# Shaping a nanobody against a YopX domain protein

The surface covered by this binder is a set of β-strands and an adjoining glycine-containing loop, with aromatic, aliphatic and charged side chains on display. It belongs to a YopX protein domain-containing protein from Flavobacterium hercynium, and the sequence used may represent a single domain. The binder is a nanobody of 122 residues. All structures and outcomes here are model predictions, and none has been tested by experiment.

Target sequence: MKKIYFFLDKLLKRVKIRVVSFFEKRIFALKVILKCNNMSLKLDSVKNGKTPDKEVVWIEVTSNTNLKGYALVDKTFDSEEKVSNEFRHVFFFPDVIVEKGDWVAVTTGVGKNKTSSVGGLKFHWIYWQSDKCVWNDAGGDNAWLIKYTIENKIQVPPVINN

Starting nanobody: QVQLVETGGGLVQAGGSLRLSCAASGNTFSINDMGWYRQAPGKQRELVAAILRGDRTSYADSVQGRFTISRDNAKNAVYLQMNSLTPEDTAVYFCNAGPRVFQIVFGVDAYWGQGTQVTVSS

Backbone model:
């Protein structure tokens, strides 16, 4: 009789430990999801095409922010289909204040940045000013929207050619 | 393939009301955002109202407070309640739909109905 209760007590403690570990992992995953959902800009989609003027990256503004401090990067795969340590193309956003519910359209080609309002929806048109496509790799591309800070800077003297 | 059919257009006196309906049929699983456009004779089509995922609505300044967009997701239908109509509201009204707001706004890869005439007499 006492051996059965001792065994049941150990089993219940093992079940309790597993249940607590399961909820702790779920709470951690929820915290990670909530932290990711606290973003100000959501990368929605990339329309590619044969010419720079036909390439557009669509970004939803999910909370009020300034586009300054963000960059859009093209990160490609290496020859082993792994993400490389290099960014082929980097676009630094200009100083533009955007509001929740706005949209940002980054066009690869040449144009003048502008804001338009259509049916009460606001669209920020931002031009990369490139004469070449960015989103046209035959093996596909990875578009990353990154947030950055500049810690410091120094000048690099030009190369002296004699 | 998605088909959009508008109904509820007609002739109404200034100050009156109309309710437009747009029913979507076919492969409607990718439709998230819907809008109403209008085109008066000799003018460009303009977005009048949009209803987005999560039932967020937006309106052109010219109709704000007079028009109300709503939808029934179970019926794949969108509605436009038009109140306090003026002769300037006279146009063909078109419904459109798509998976993203920028597709319905800029017409790229959006589905369109054939339109319904609204005429507001003085």
């Amino acid at each position: 009789m006492k051996k059965i209760y001792f065994f049941l007590d150990k089993l219940l403690k093992r079940v309790k430990i597993r249940v607590v570990s399961f909820f702790e992992k779920r709470i951690f995953a929820l915290k990670v999801i909530l932290k990711c959902n606290n973003m100000s800009l959501k990368l929605d989609s990339v329309k590619n095409g044969k010419t720079p003027d036909k390439e557009v990256v669509w970004i939803e503004v999910t909370s009020n922010t300034n586009l300054k401090g963000y960059a859009l990067v093209d990160k490609t795969f290496d020859s082993e289909e792994k993400v490389s340590n290099e960014f082929r193309h980097v676009f630094f956003f200009p100083d533009v204040i955007v509001e929740k519910g706005d949209w940002v359209a980054v066009t690869t080609g040449v144009g003048k940045n502008k804001t338009s309002s259509v049916g009460g929806l606001k669209f920020h048109w931002i031009y990369w000013q490139s004469d070449k496509c960015v989103w046209n790799d035959a093996g596909g591309d990875n578009a990353w929207l990154i947030k950055y800070t500049i810690e410091n800077k120094i000048q690099v003297p030009p190369v002296i050619n004699n | 393939q998605v088909q959009l059919v508008e109904t509820g257009g007609g002739l109404v006196q200034a100050g009156g009301s109309l309710r437009l309906s747009c029913a979507a049929s076919g492969n409607t699983f990718s439709i998230n955002d819907m809008g109403w456009y209008r085109q008066a004779p000799g003018k460009q089509r303009e977005l009048v109202a949009a209803i987005l995922r999560g039932d967020r609505t937006s309106y052109a300044d010219s109709v704000q407070g007079r028009f109300t967009i709503s939808r029934d997701n179970a019926k794949n239908a969108v509605y436009l309640q038009m109140n306090s109509l003026t002769p300037e509201d006279t146009a063909v009204y078109f419904c459109n739909a798509g998976p993203r707001v920028f597709q319905i706004v800029f017409g790229v890869d959006a589905y369109w109905g054939q339109g319904t005439q609204v005429t507001v007499s003085s």

Residues are numbered sequentially along each chain, not by an antibody scheme. At the outset, the nanobody's CDR3 lays V101, F102, V105 and F106 across a hydrophobic patch formed by target W58, W103, V118, F123 and W125, while R100 pairs with target D44. In CDR2, R56, S58 and Y59 hydrogen-bond to the target backbone at G101, G119 and G120. Framework residue L47 rests against target V118 and G119.

Each variant is built from, and compared with, the best design so far, called the parent.

## 1. L52M and V105M

The L52M/V105M variant's predicted engagement with the target fades. Both methionines keep the partners of the residues they replace: position 52 in CDR2 grazes target L121, and position 105 in CDR3 lies against target V118 and F123. Elsewhere, binder L47 loses its packing and R56 loses its hydrogen bond to target G101. The longer side chains may nudge the binder out of register, though neither can be blamed individually.

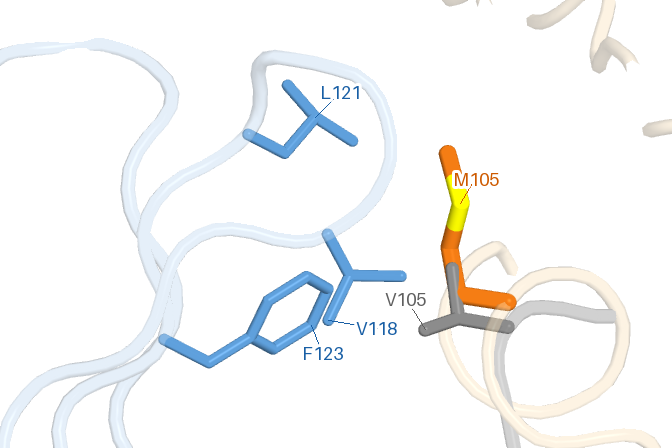
V105M beside target V118, L121 and F123, with the old side chain in gray, the new one in orange and target residues in blue. The close-ups each come from a single predicted structure, whose polar contacts are dashed; the description keeps to bonds found in a majority of the models.

## 2. R56Q and V105W

In the R56Q/V105W variant, the modelled bond with the target is far weaker than in the parent. No reliable binding arrangement emerges, so the new contacts are unknown. Glutamine removes the charge and some of the reach of CDR2 R56, which bonds to target G101. Tryptophan puts a bulky ring where valine fits against target V118 and F123. Either could be responsible.

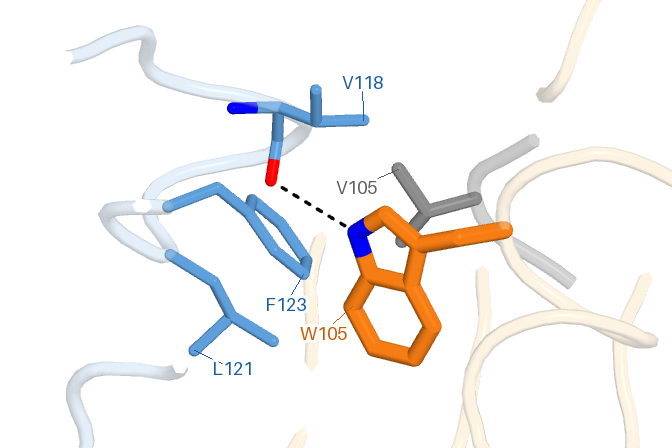
V105W with target V118, L121 and F123.

## 3. F102W and V108E

Evaluated computationally, F102W with V108E looks like an upgrade. Both positions are in CDR3. Where phenylalanine meets only target W58, tryptophan also lies against K47 and hydrogen-bonds to S45. Position 108, formerly just within reach of target K47, now forms a salt bridge with it.

The chemistry appears well matched to a place where the hydrophobic patch meets polar residues: the indole offers both a broad face and an NH donor, and glutamate complements lysine. The gain belongs to the pair, and both substitutions are carried forward in the new parent.

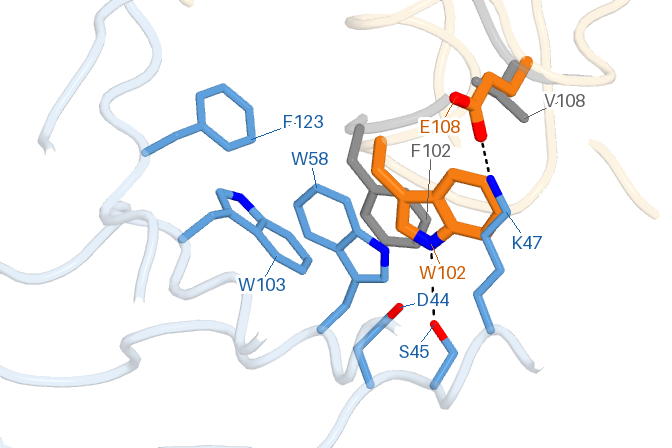
F102W and V108E with target D44, S45, K47 and W58.

## 4. V101Y and F106T

With V101Y and F106T, the nanobody is predicted to be a far looser binder than the parent. The model cannot place it on the target with confidence. In the parent, V101 touches target W103 and F106 lies against target W58, F123 and W125. Threonine probably leaves much of that aromatic surface uncovered, and tyrosine may crowd position 101, but their effects cannot be separated.

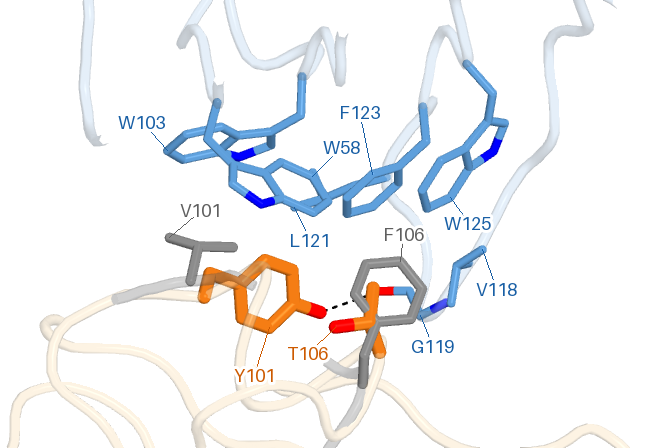
V101Y and F106T with target W58, W103, F123 and W125.

## 5. Y59W

Incorporating Y59W is expected to leave affinity about the same. In CDR2, Y59 hydrogen-bonds through its backbone to target G119 and G120, whereas W59 only brushes G119. Binder L47 also loses contact, while R56 gains target L121 and F106 gains target V118. These gains may offset the losses, or the backbone bonds may contribute little. The parent is retained.

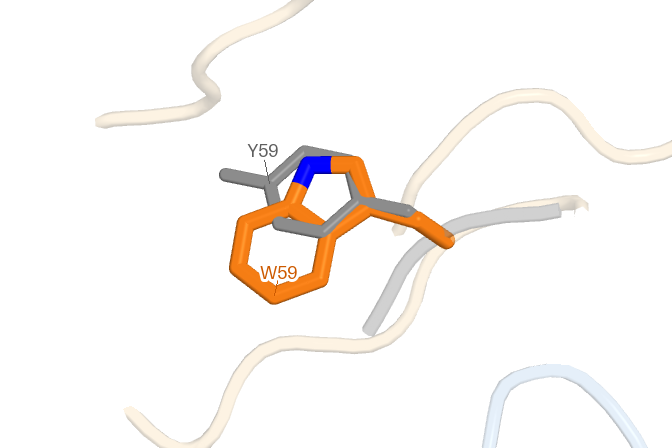
Y59W, with the old binder laid onto the new pose and no target residue near enough to be drawn.

## 6. F106Y

Relative to the parent, F106Y is likely neutral for binding. Tyrosine keeps the same contacts with target W58, F123 and W125, and its hydroxyl finds no evident partner. Some hydrogen bonds rearrange, with binder W102 switching from target S45 to D44. The shared aromatic ring seems to be what this site uses, and phenylalanine stays.

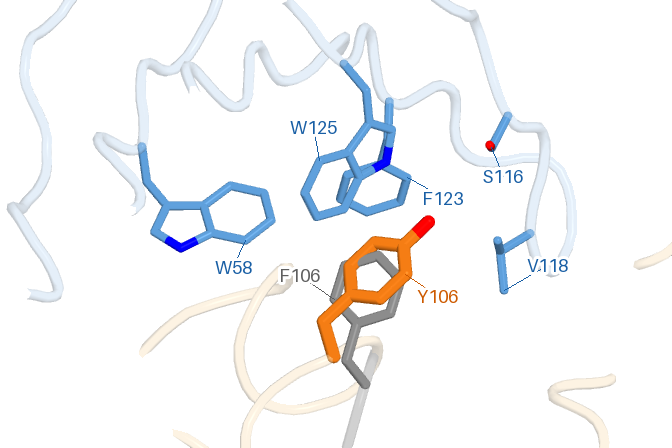
F106Y with target W58, V118, F123 and W125.

## 7. R100S

The R100S variant's engagement with the target likely weakens. Arginine at this CDR3 position forms a salt bridge with target D44, hydrogen-bonds to its backbone and lies against S45. Serine makes only glancing contact with either residue. It is probably too short to engage this polar edge, and nothing else makes up the loss.

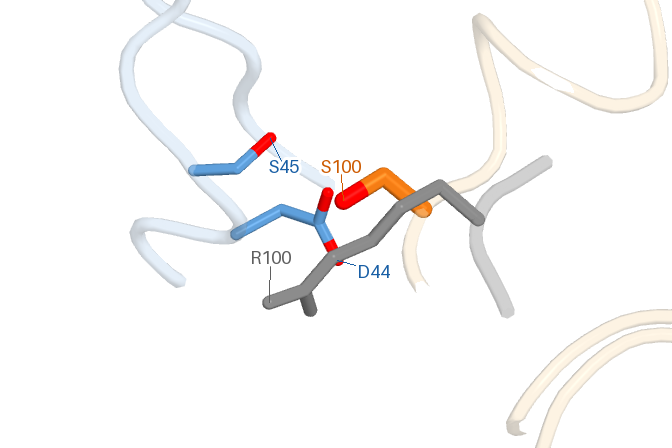
R100S with target D44 and S45.

## 8. R53E and R100N

In the R53E/R100N variant, the predicted bond with the target is about as strong as in the parent. Asparagine, like serine, gives up the interactions with target D44 and only skims the surface. Glutamate at CDR2 position 53 makes no lasting contact, but it removes a positive charge near target K42. Binder R56 also gains a salt bridge with target E60. These electrostatic changes may compensate for the loss at position 100. Neither substitution is kept.

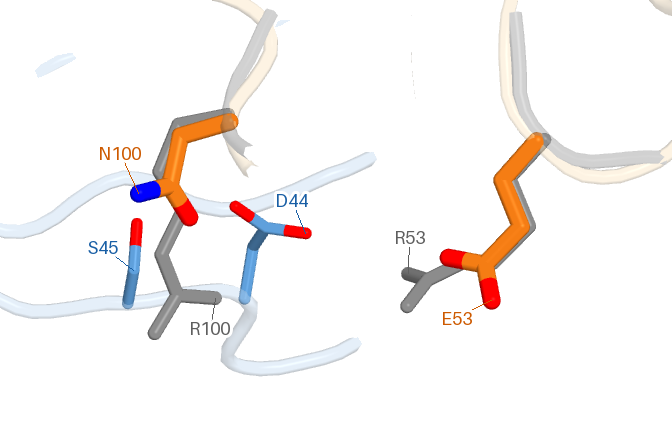
R53E and R100N with target D44 and S45, the old binder laid onto the new pose.

## 9. S58F

In the model, S58F looks like a downgrade. Serine at this CDR2 position hydrogen-bonds to the backbone of target G119 and touches G120 and L121. Phenylalanine gives up those interactions and lies against V118 and G119, which binder L47 no longer reaches. The ring may be too large to settle beside the loop while keeping contact with L121.

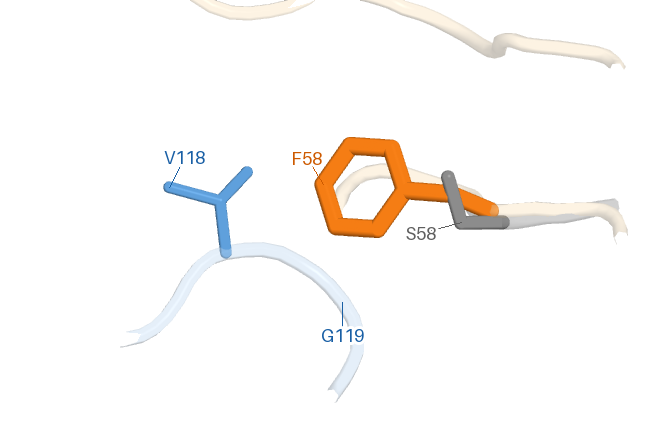
S58F with target V118 and G119.

## 10. S58V

With S58V, the nanobody is predicted to be a tighter binder than the parent. Valine also forfeits the hydrogen bond to target G119, and L47 again loses its contacts. Unlike phenylalanine, however, valine touches both target V118 and L121. A compact hydrophobic side chain seems to fit these aliphatic residues well enough to outweigh the lost bond. S58V joins the parent.

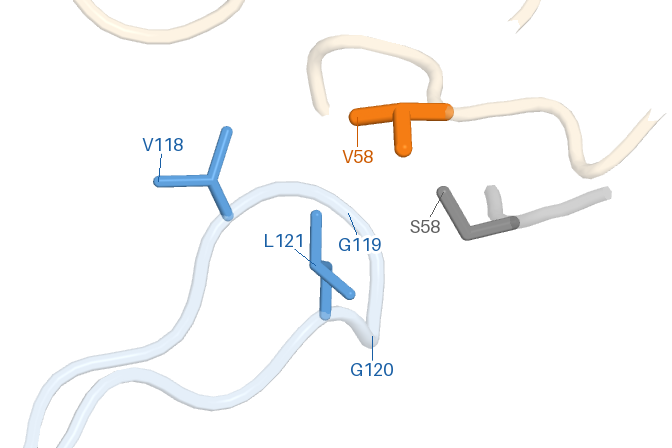
S58V with target V118, G119, G120 and L121.

## 11. R56Y and V58H

Incorporating R56Y and V58H is expected to reduce affinity sharply. Tyrosine loses the hydrogen bond to target G101 and finds no stable replacement. Histidine restores a bond to the G119 backbone and touches L121, but gives up V118. The losses at either position could explain the result, and regaining the G119 bond does not rescue the pair.

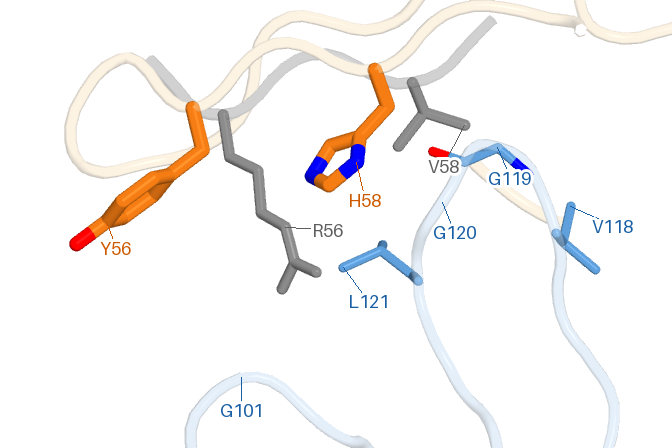
R56Y and V58H with target G101, V118, G119 and L121.

## 12. W102V

Relative to the parent, W102V is likely very detrimental to binding. Valine still meets target W58 and picks up W103, but it loses the contact with K47 and the hydrogen bond to S45. Binder R100 also loses its bond to the backbone of target D44. This single substitution shows that position 102 matters in the model, probably because a large ring can span the hydrophobic patch and its polar rim.

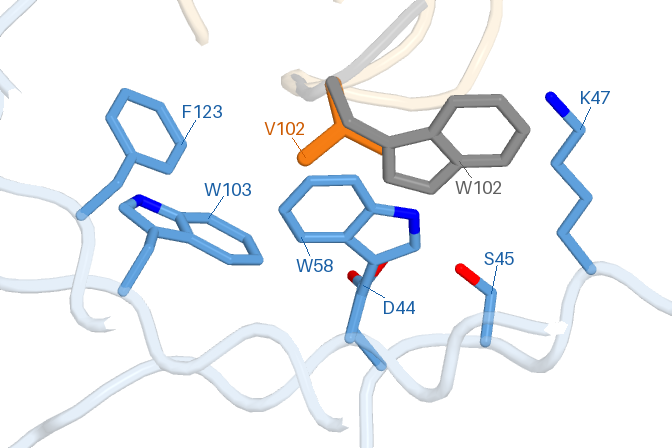
W102V with target S45, K47, W58 and W103.

## 13. V101M and D109E

The V101M/D109E variant's predicted engagement with the target intensifies. Valine at 101 touches only target W103, whereas methionine reaches W58, W103, L121 and F123. Its flexible chain can plausibly follow the spaces among these residues in a way that the rigid tyrosine of variant 4 may not. Position 109, also in CDR3, remains in marginal contact with target K47. The contacts point toward methionine as the source of the gain, but it is not tested alone. Both substitutions enter the parent.

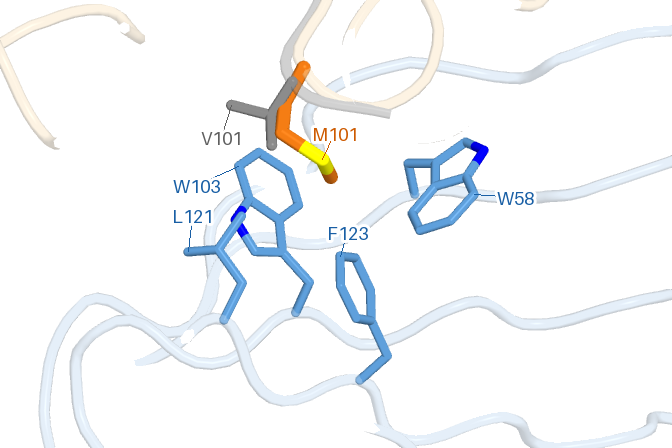
V101M with target W58, W103, L121 and F123.

## 14. R56F and F106I

In the R56F/F106I variant, the computed bond with the target is far weaker than in the parent. F56 keeps contact with target L121 but loses G101. I106 keeps target F123 and W125 but exchanges W58 for V118, and binder V58 comes away from V118 and L121. A new salt bridge between binder E109 and target K47 does not make up the difference. Hydrophobicity alone appears insufficient at one or both substituted positions.

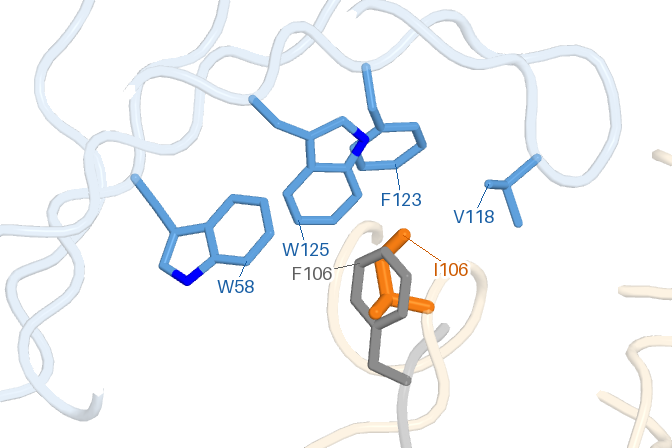
F106I with target W58, V118, F123 and W125.

## 15. L52G

By prediction, L52G looks like a large downgrade. Leucine only grazes target L121, so the direct contact lost hardly explains the result. Binder R100 also loses its bond to the backbone of target D44 and its contact with S45. One possibility is that leucine supports the binding loops, while glycine leaves a gap and a more flexible backbone.

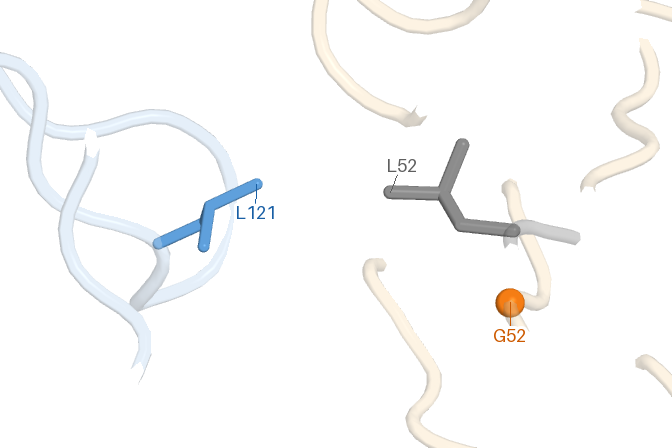
L52G with target L121.

## 16. Y59H and R100H

With Y59H and R100H, the nanobody is predicted to bind about as tightly as the parent. Position 59 only brushes target G119 before and after. H100 lacks the salt bridge, but it hydrogen-bonds to target D44 and keeps contact with S45. Engaging these residues, which serine fails to do, may matter more than carrying a full charge. The parent is unchanged.

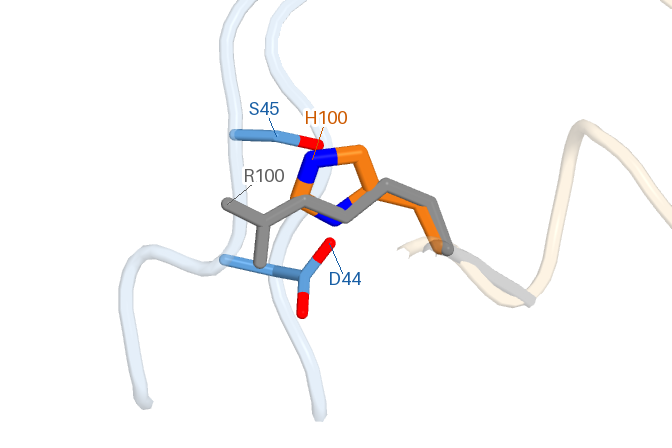
R100H with target D44 and S45.

## What this target wants from a binder

The best design is variant 13, which carries S58V, V101M, F102W, V108E and D109E. It is predicted to bind far better than the starting nanobody, and its interface is modelled with confidence.

Final nanobody: QVQLVETGGGLVQAGGSLRLSCAASGNTFSINDMGWYRQAPGKQRELVAAILRGDRTVYADSVQGRFTISRDNAKNAVYLQMNSLTPEDTAVYFCNAGPRMWQIVFGEEAYWGQGTQVTVSS

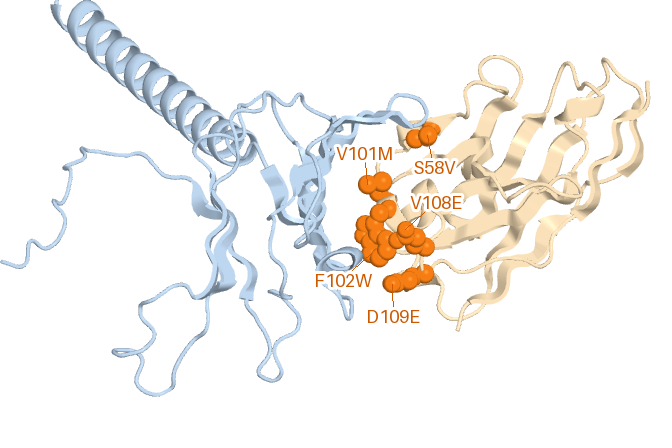
The final complex, with the target in pale blue, the binder in pale orange and the side chains that differ from the start as orange spheres.

The predictions favor close coverage of the hydrophobic patch around target W58, W103, F123 and W125. On the binder, this means a flexible methionine at 101, tryptophan at 102, and phenylalanine or tyrosine at 106. Compact valines suit position 58, between target V118 and L121, and position 105, against V118 and F123.

At the polar rim, the favored design pairs binder E108 with target K47 and places arginine at 100 against D44 and S45, where histidine also appears tolerated. It keeps R56 against the backbone of target G101, since every variant replacing it fares far worse, although each carries another substitution. Position 59 accepts other aromatic residues. Binder R53 is ambiguous, lying near target K42 but also forming a salt bridge with E60 in the final model.

The predictions argue against a large ring at 58, valine at 102, serine at 100 and glycine at 52, despite the slight contact made there. With less certainty, because the substitutions come in pairs, they also disfavor enlarging 105 or removing the aromatic ring at 106.